The starting design is a 116-residue nanobody that sits against a mostly helical patch of a bacterial HTH gntR-type domain-containing protein, using all three CDR loops and part of its framework. Every structure here is a model, and every verdict on binding is a prediction drawn from those models rather than a measurement.

Target sequence: MLNKTLVPQSVAREIQTMIQTGQLKAGEKIPSQREFSQKFGISRASLREALLTLETLGLLKTEAGRGTFVAGSGDRNQANHMAPWRYSDSYSAFDVFQTRILLEGEIARLSAGRLTQLQLENMEAATRVMEQSWDNQDLLANVEADLQFHKTIVSACSNAMLKALYQTVRDQLTETQRQPIPITDPERMTHSIAEHRRIIAALRANDAQAARSEMEAHIRNTARCAGLSP

Starting nanobody: EVQLVESGGGLVQPGRSLTLSCAASGFTISSFNVGWYRQAPGKQRELVAAIFGGATSYADSVKGRFTISRDNAKNSIYLQMNSLRPEDTALYYCAALHIDTGGDYWGQGTQVTVSS

Predicted complex (target, then binder):
Amino acid sequence: MLNKTLVPQSVAREIQTMIQTGQLKAGEKIPSQREFSQKFGISRASLREALLTLETLGLLKTEAGRGTFVAGSGDRNQANHMAPWRYSDSYSAFDVFQTRILLEGEIARLSAGRLTQLQLENMEAATRVMEQSWDNQDLLANVEADLQFHKTIVSACSNAMLKALYQTVRDQLTETQRQPIPITDPERMTHSIAEHRRIIAALRANDAQAARSEMEAHIRNTARCAGLSP
Amino acid sequence: EVQLVESGGGLVQPGRSLTLSCAASGFTISSFNVGWYRQAPGKQRELVAAIFGGATSYADSVKGRFTISRDNAKNSIYLQMNSLRPEDTALYYCAALHIDTGGDYWGQGTQVTVSS
């Protein structure tokens, strides 16, 4: 019933752990999807989702006709190169960032003054986890915390139709949040954390215009790290 | 009906330990971000510890002394509090947040008093 959120995330986390502990070494070919799905006792569709998530994060790479391999540090250090992403056949990353600025900026404005104390504390906790997970090289936890930060804001939005529109395209929008921060800008995560704290401060102060401006700037800064100027 | 019920509070001497428990009913805690919060007299309520996803977060004042855990099979959340100090005296609340809907649930609180 509800285990569907556990299965893909659990598999992705276990594979990340195998990479971090050296059970899967950089450059090593991972077992076929059939072998892996049998090992974890899951559907091939769930495994495909987990592997795609790890590839988007830059932890795995697929070489056509050769299989899927553990990415080396050089693979993630390639400058000015945005990793392939799930929806590239439908929308450009530029279009998605432009849409995020429009929708998430207005959502932040309309959410100001509507977040409960628990929601604001959850956003504070998510920001702390982003910082800790980056220091510990736990990219899955880092992305999950970032996603929870933004989801909490959306849940407080006063415009139900805008929330519904956001939900319609949520998978496409959040995929840009799964992109790794370019290794060539090691300070981007520190700046992103500071941006999250300014967004929290604006929301806590019930400053709707500041909440919009800080969210828009945050998304623009993320896009610029990917070489885009939406 | 959704409920969070805390237990395990009480009066303890400085340096001692307590374990707080929170039993959830009417929902499954594995689908929620869960945490412990506290409110000292005259102070605003503050986060003590939280679990979301596979990660934990702690307030700086308790890091290294307190441990949050979750037992999904018992639908329960725990706070192990070691090396208690008088400034830990507060009403401790268990809370759960559904991040997709924004629904939040709070327990009634359990008092922890640390006094010589």

Numbering runs sequentially along each chain, not by an antibody scheme. The binder's Tyr37, Ala95, Leu97, Asp104 and Trp106 gather around target Leu118, while CDR2 covers target Ala125, Ala126 and Val129. Binder Asn33 hydrogen-bonds to target Asn122 and Gln148, and binder Asp100 forms a salt bridge with target Lys151.

## Round 1: S31R and G102I

Do S31R and G102I disrupt the binder's association with the target? Yes, predicted association is severely disrupted. Binder Ser31 in CDR1 has no stable contact, and Gly102 in CDR3 only grazes target Gln119 and Ser155. The variant cannot be placed reliably, so its contacts are unknown. A branched isoleucine may strain a loop that needs glycine's flexibility, but the two mutations are not separated here.

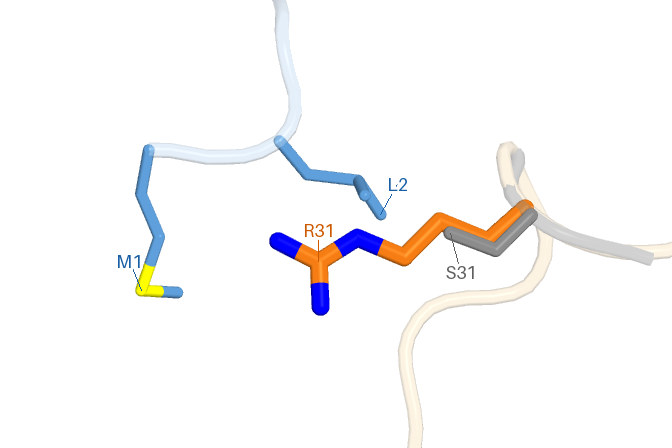
S31R laid onto the earlier pose near target Met1 and Leu2, with the old side chain gray, the new one orange and target residues blue. Only one of the repeated predictions is pictured each time, with dashes for its possible hydrogen bonds; the text goes by what most predictions agree on, which may be fewer bonds.

## Round 2: I99L

Does the I99L variant retain less affinity than the baseline, which is still the starting design? No, its predicted affinity is about the same. Either side chain at this CDR3 position rests against target Lys151, as suits two hydrophobic isomers. The binder keeps Ile99.

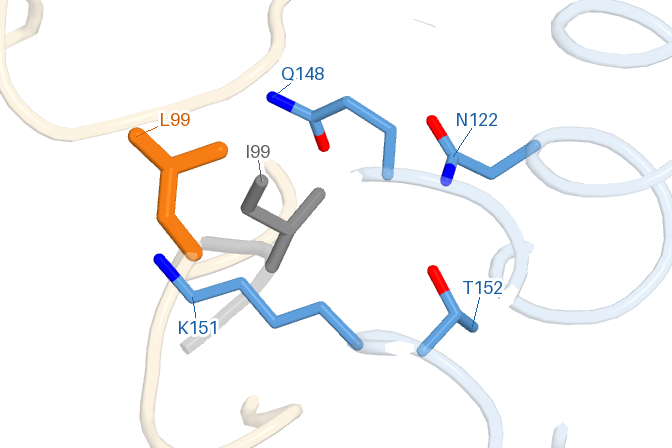
I99L beside target Asn122, Gln148, Lys151 and Thr152.

## Round 3: Y58N and L97R

Do Y58N and L97R improve binding? No, they make predicted binding far worse, and both are dropped. Binder Tyr58 in CDR2 merely brushes target Arg128, whereas Leu97 in CDR3 nestles against target Leu118, Gln119 and Asn122. The variant has no dependable pose. Forcing a charged arginine into the hydrophobic cluster is a plausible cause, though the lost tyrosine may also matter.

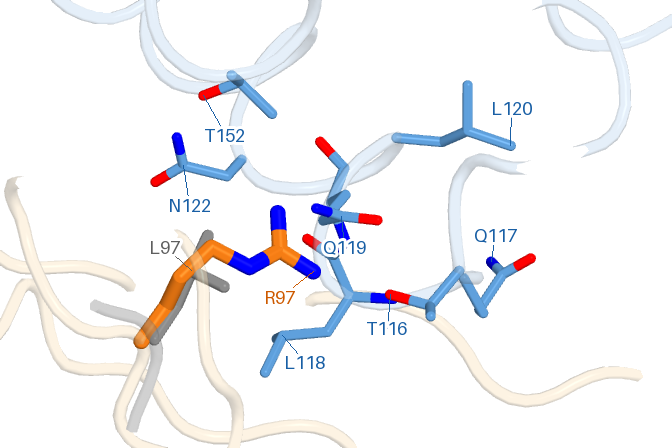
L97R laid onto the earlier pose, near target Leu118, Gln119 and Asn122.

## Round 4: A59Q

Does A59Q disrupt association? No, modelled association is essentially unaffected, and the baseline stands. Binder Ala59 in CDR2 hardly reaches target Arg128, and the longer glutamine finds no lasting partner, so little is lost or gained.

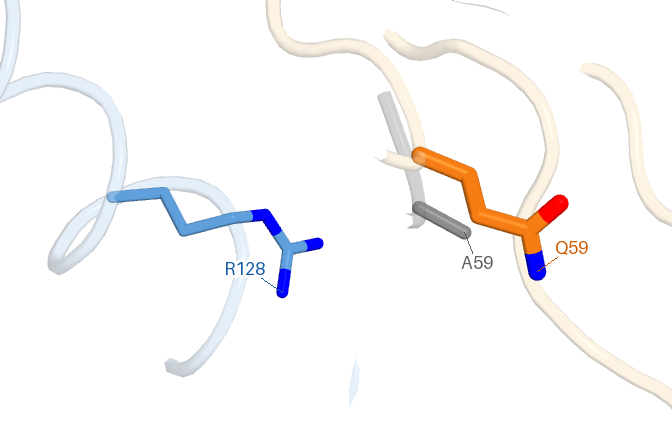
A59Q near target Arg128.

## Round 5: S57R and Y58Q

Does the variant with S57R and Y58Q retain less affinity than the baseline? Yes, it is predicted to retain far less, and it is discarded. In CDR2, the binder's small Ser57 lies against target Ala125, while its Tyr58 skims target Arg128. Arginine may be too large for the serine's place, but with two mutations and no trustworthy pose, that remains an inference.

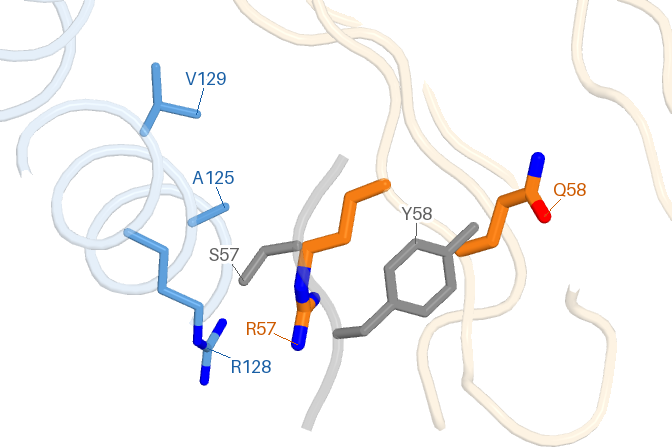
S57R and Y58Q with target Ala125, Arg128 and Val129.

## Round 6: T101L and D104K

Do T101L and D104K, both in CDR3, improve binding? No, computed binding is far worse, so neither is kept. Binder Thr101 scarcely meets target Ser155, but the binder's Asp104 hydrogen-bonds to target Thr116 and leans on target Leu118. Lysine reverses the charge and its side chain cannot accept a hydrogen bond, which could explain the loss, although the variant's placement is too uncertain to tell.

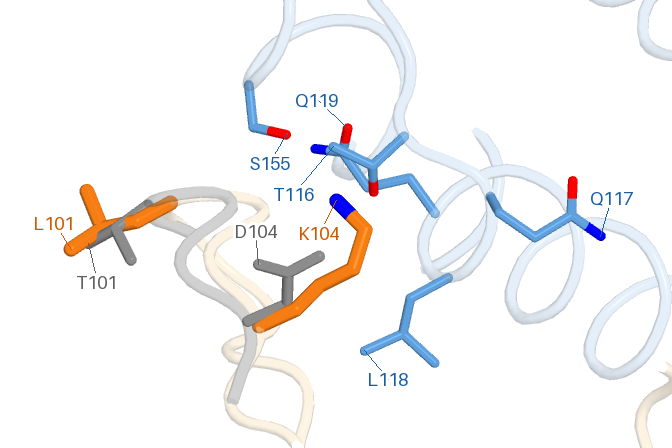
D104K and T101L laid onto the earlier pose, near target Thr116, Leu118 and Ser155.

## Round 7: I99F

Does I99F disrupt association? Yes, predicted association is weakened. Binder Ile99 touches target Lys151, while the phenylalanine lies against target Gln148 instead. Binder Asn33 also loses its hydrogen bond to target Asn122, and binder Phe52 parts from target Val129. The bulky ring appears to unsettle the surrounding interface, and isoleucine stays.

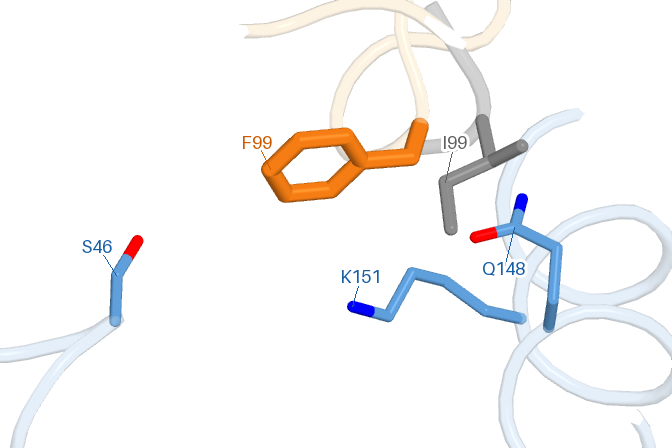
I99F with target Ser46, Gln148 and Lys151, the old binder laid onto the new pose.

## Round 8: S31K

Does the S31K variant retain less affinity than the baseline? No, it is expected to retain about the same, and it is not adopted. Neither serine nor lysine at this CDR1 position holds on to the target. Tolerance of a long, positive side chain here casts suspicion on G102I in round 1, though lysine is an imperfect stand-in for arginine.

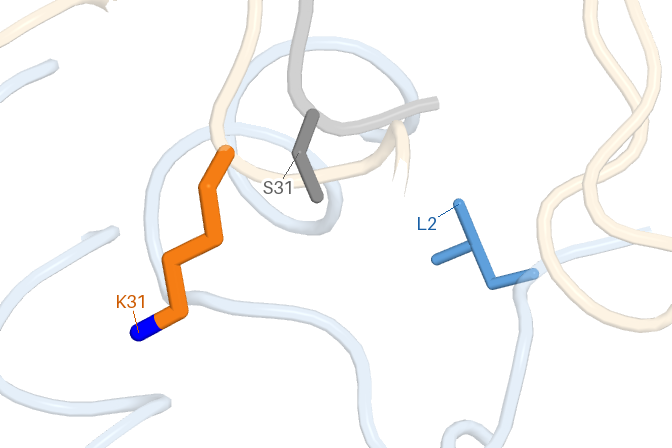
S31K near target Leu2.

## Round 9: S57A and D104E

Do S57A and D104E improve binding? Yes, predicted binding improves, and this variant becomes the baseline. Binder Ala57 keeps the serine's contact with target Ala125. Binder Glu104 keeps the hydrogen bond to target Thr116 and the contact with target Leu118, and now also rests against that threonine.

Shedding a hydroxyl may suit the nonpolar patch under CDR2, and glutamate's extra methylene may give a snugger fit. The mutations arrive together, so neither can claim the gain alone.

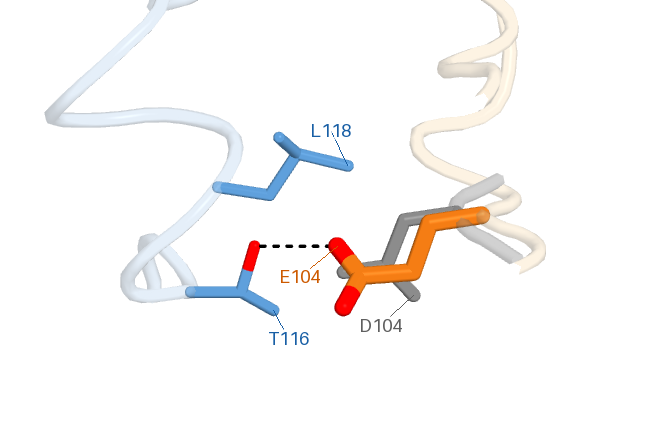
D104E with target Thr116 and Leu118.

## Round 10: G54E

Does G54E disrupt association? No, predicted association hardly changes, so glycine stays. Binder Gly54 in CDR2 lies just within reach of target Arg13 and Glu144, and glutamate forms a salt bridge with that arginine. The cost of stripping water from the charges, or repulsion from target Glu144, may cancel the benefit.

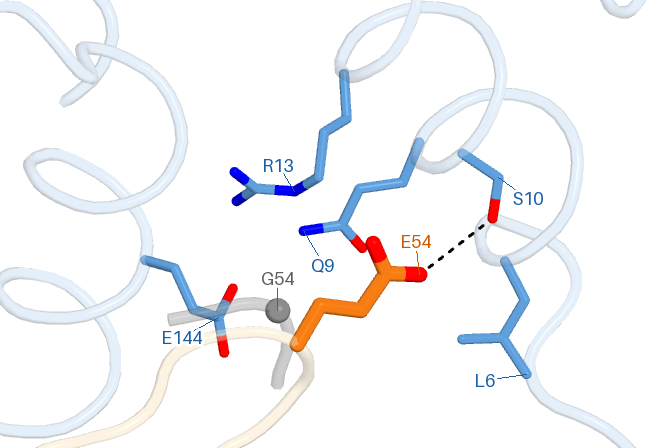
G54E with nearby target residues, including Arg13 and Glu144.

## Round 11: F52T and I99D

Does the variant with F52T and I99D retain less affinity than the baseline? No, its computed affinity is about the same, and the baseline holds. Binder Phe52 in CDR2 contacts target Asn122, Ala125 and Gln148; threonine instead hydrogen-bonds to target Asn122 and covers Ala125 and Ala126. Binder Ile99 in this baseline touches target Gln148, Lys151 and Thr152; aspartate gives up the last but forms a salt bridge with the lysine.

Elsewhere, binder Asn33 settles against target Asn122 and Gln148, while binder Tyr37 loses a hydrogen bond to target Asn122. Gains and losses seem to balance.

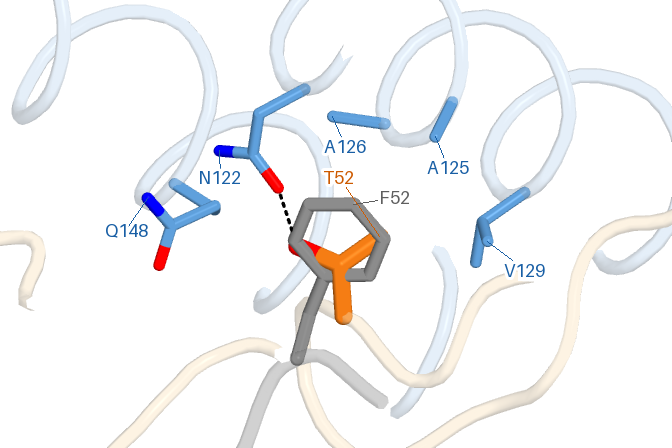
F52T with target Asn122, Ala125, Ala126, Val129 and Gln148.

## Round 12: T56A and E104T

Do T56A and E104T improve binding? No, they make modelled binding worse and are set aside. Binder position 56 in CDR2 is marginal either way: threonine grazes target Val129 and Gln132, alanine only the latter. Binder Thr104 loses the glutamate's hold on target Thr116 and Leu118 and just brushes target Asn122, perhaps because it is too short.

The pose also shifts. Binder Tyr37 and Ala95 leave target Leu118, and binder Ala57 slides from target Ala125 to Val129. New contacts, from binder Arg45 to target Glu121 and from the binder's Gly53 backbone to target Arg13, apparently do not compensate.

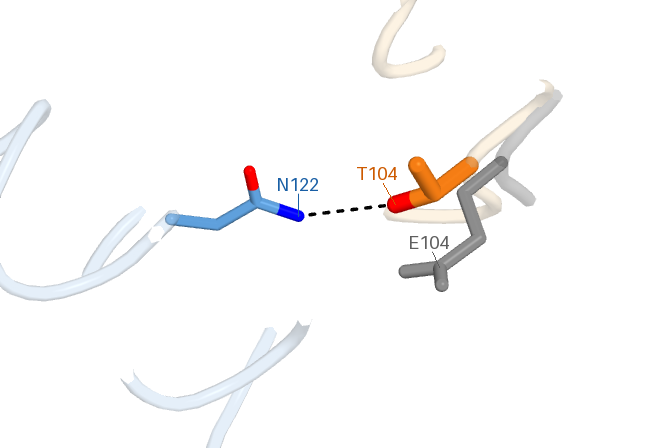
E104T near target Asn122, the old binder laid onto the new pose.

## Round 13: T56E and E104L

Do T56E and E104L disrupt association? Yes, predicted association is greatly weakened, and both are rejected. Binder Glu56 remains at the fringe, by target Gln132. Binder Leu104 still meets target Leu118 but cannot hydrogen-bond to target Thr116. Binder Ile99 loses target Gln148, although the binder's Ala57 gains target Val129 and its Tyr58 backbone bonds to target Gln132. The missing bond to target Thr116 is again a likely cause, but binder position 56 changes both times too.

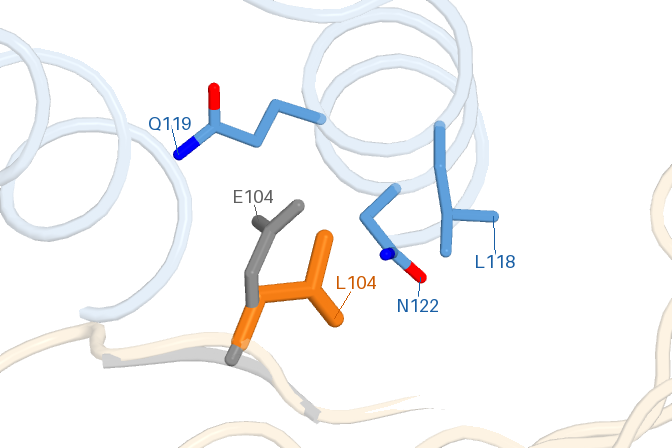
E104L with target Leu118, Gln119 and Asn122, the old binder laid onto the new pose.

## Round 14: F52L

Does the F52L variant retain less affinity than the baseline? No, it is predicted to hold more, and it becomes the baseline. Binder Leu52 gives up the ring's contacts with target Asn122 and Gln148, keeps target Ala125 and adds its neighbor Ala126. A compact hydrophobic side chain probably fits these alanines better. Threonine reaches them too in round 11 without a net gain, but it is more polar and comes paired with I99D.

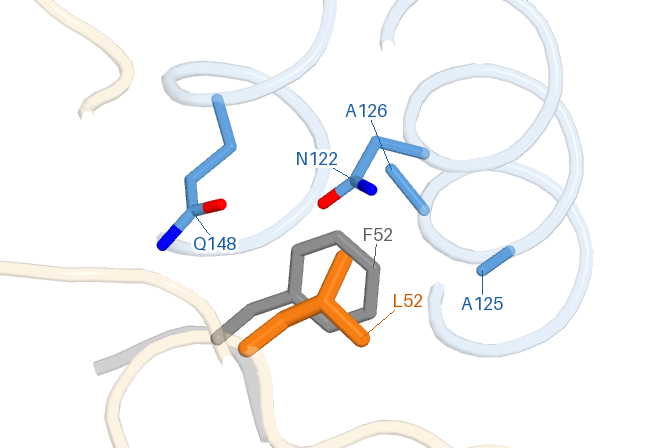
F52L with target Asn122, Ala125, Ala126 and Gln148.

## Round 15: T28S

Does T28S improve binding? No, it is predicted to be roughly neutral, and threonine stays. Neither side chain at this CDR1 position engages the target steadily, so removing a methyl group has little to act on.

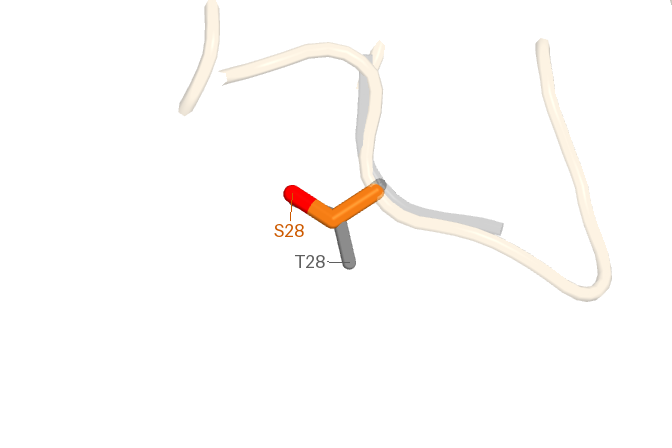
T28S, with no target residue close enough to be drawn.

## What the target asks of a binder

The best design comes from round 14 and carries F52L, S57A and D104E. Its predicted binding is far better than the starting design's, and its interface is modelled with confidence.

Final nanobody: EVQLVESGGGLVQPGRSLTLSCAASGFTISSFNVGWYRQAPGKQRELVAAILGGATAYADSVKGRFTISRDNAKNSIYLQMNSLRPEDTALYYCAALHIDTGGEYWGQGTQVTVSS

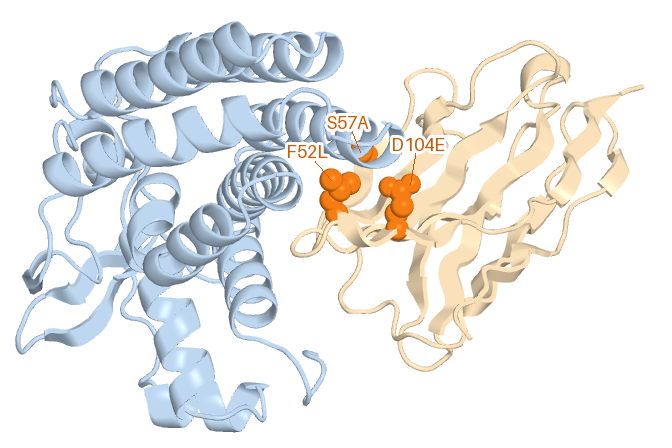
The final complex, with the target pale blue, the binder pale orange and the side chains from F52L, S57A and D104E as orange spheres.

The predictions favor a hydrophobic cradle for target Leu118, built from binder Tyr37, Ala95, Leu97 and Trp106. They also favor modest nonpolar side chains, binder Leu52, Ala55 and Ala57, over target Ala125, Ala126 and Val129. The best design anchors these patches with hydrogen bonds, from binder Asn33 to target Asn122 and Gln148 and from the acidic binder Glu104 to target Thr116. At binder position 99, isoleucine or leucine serves against target Lys151.

The predictions disfavor phenylalanine at binder position 99. With less certainty, because the mutations come in pairs, they disfavor arginine at binder positions 57 and 97, isoleucine at 102, and losing either Tyr58 or the acid at 104. Single mutations at the binder's peripheral positions 28, 31, 54 and 59 bring no predicted gain, even when one adds a salt bridge.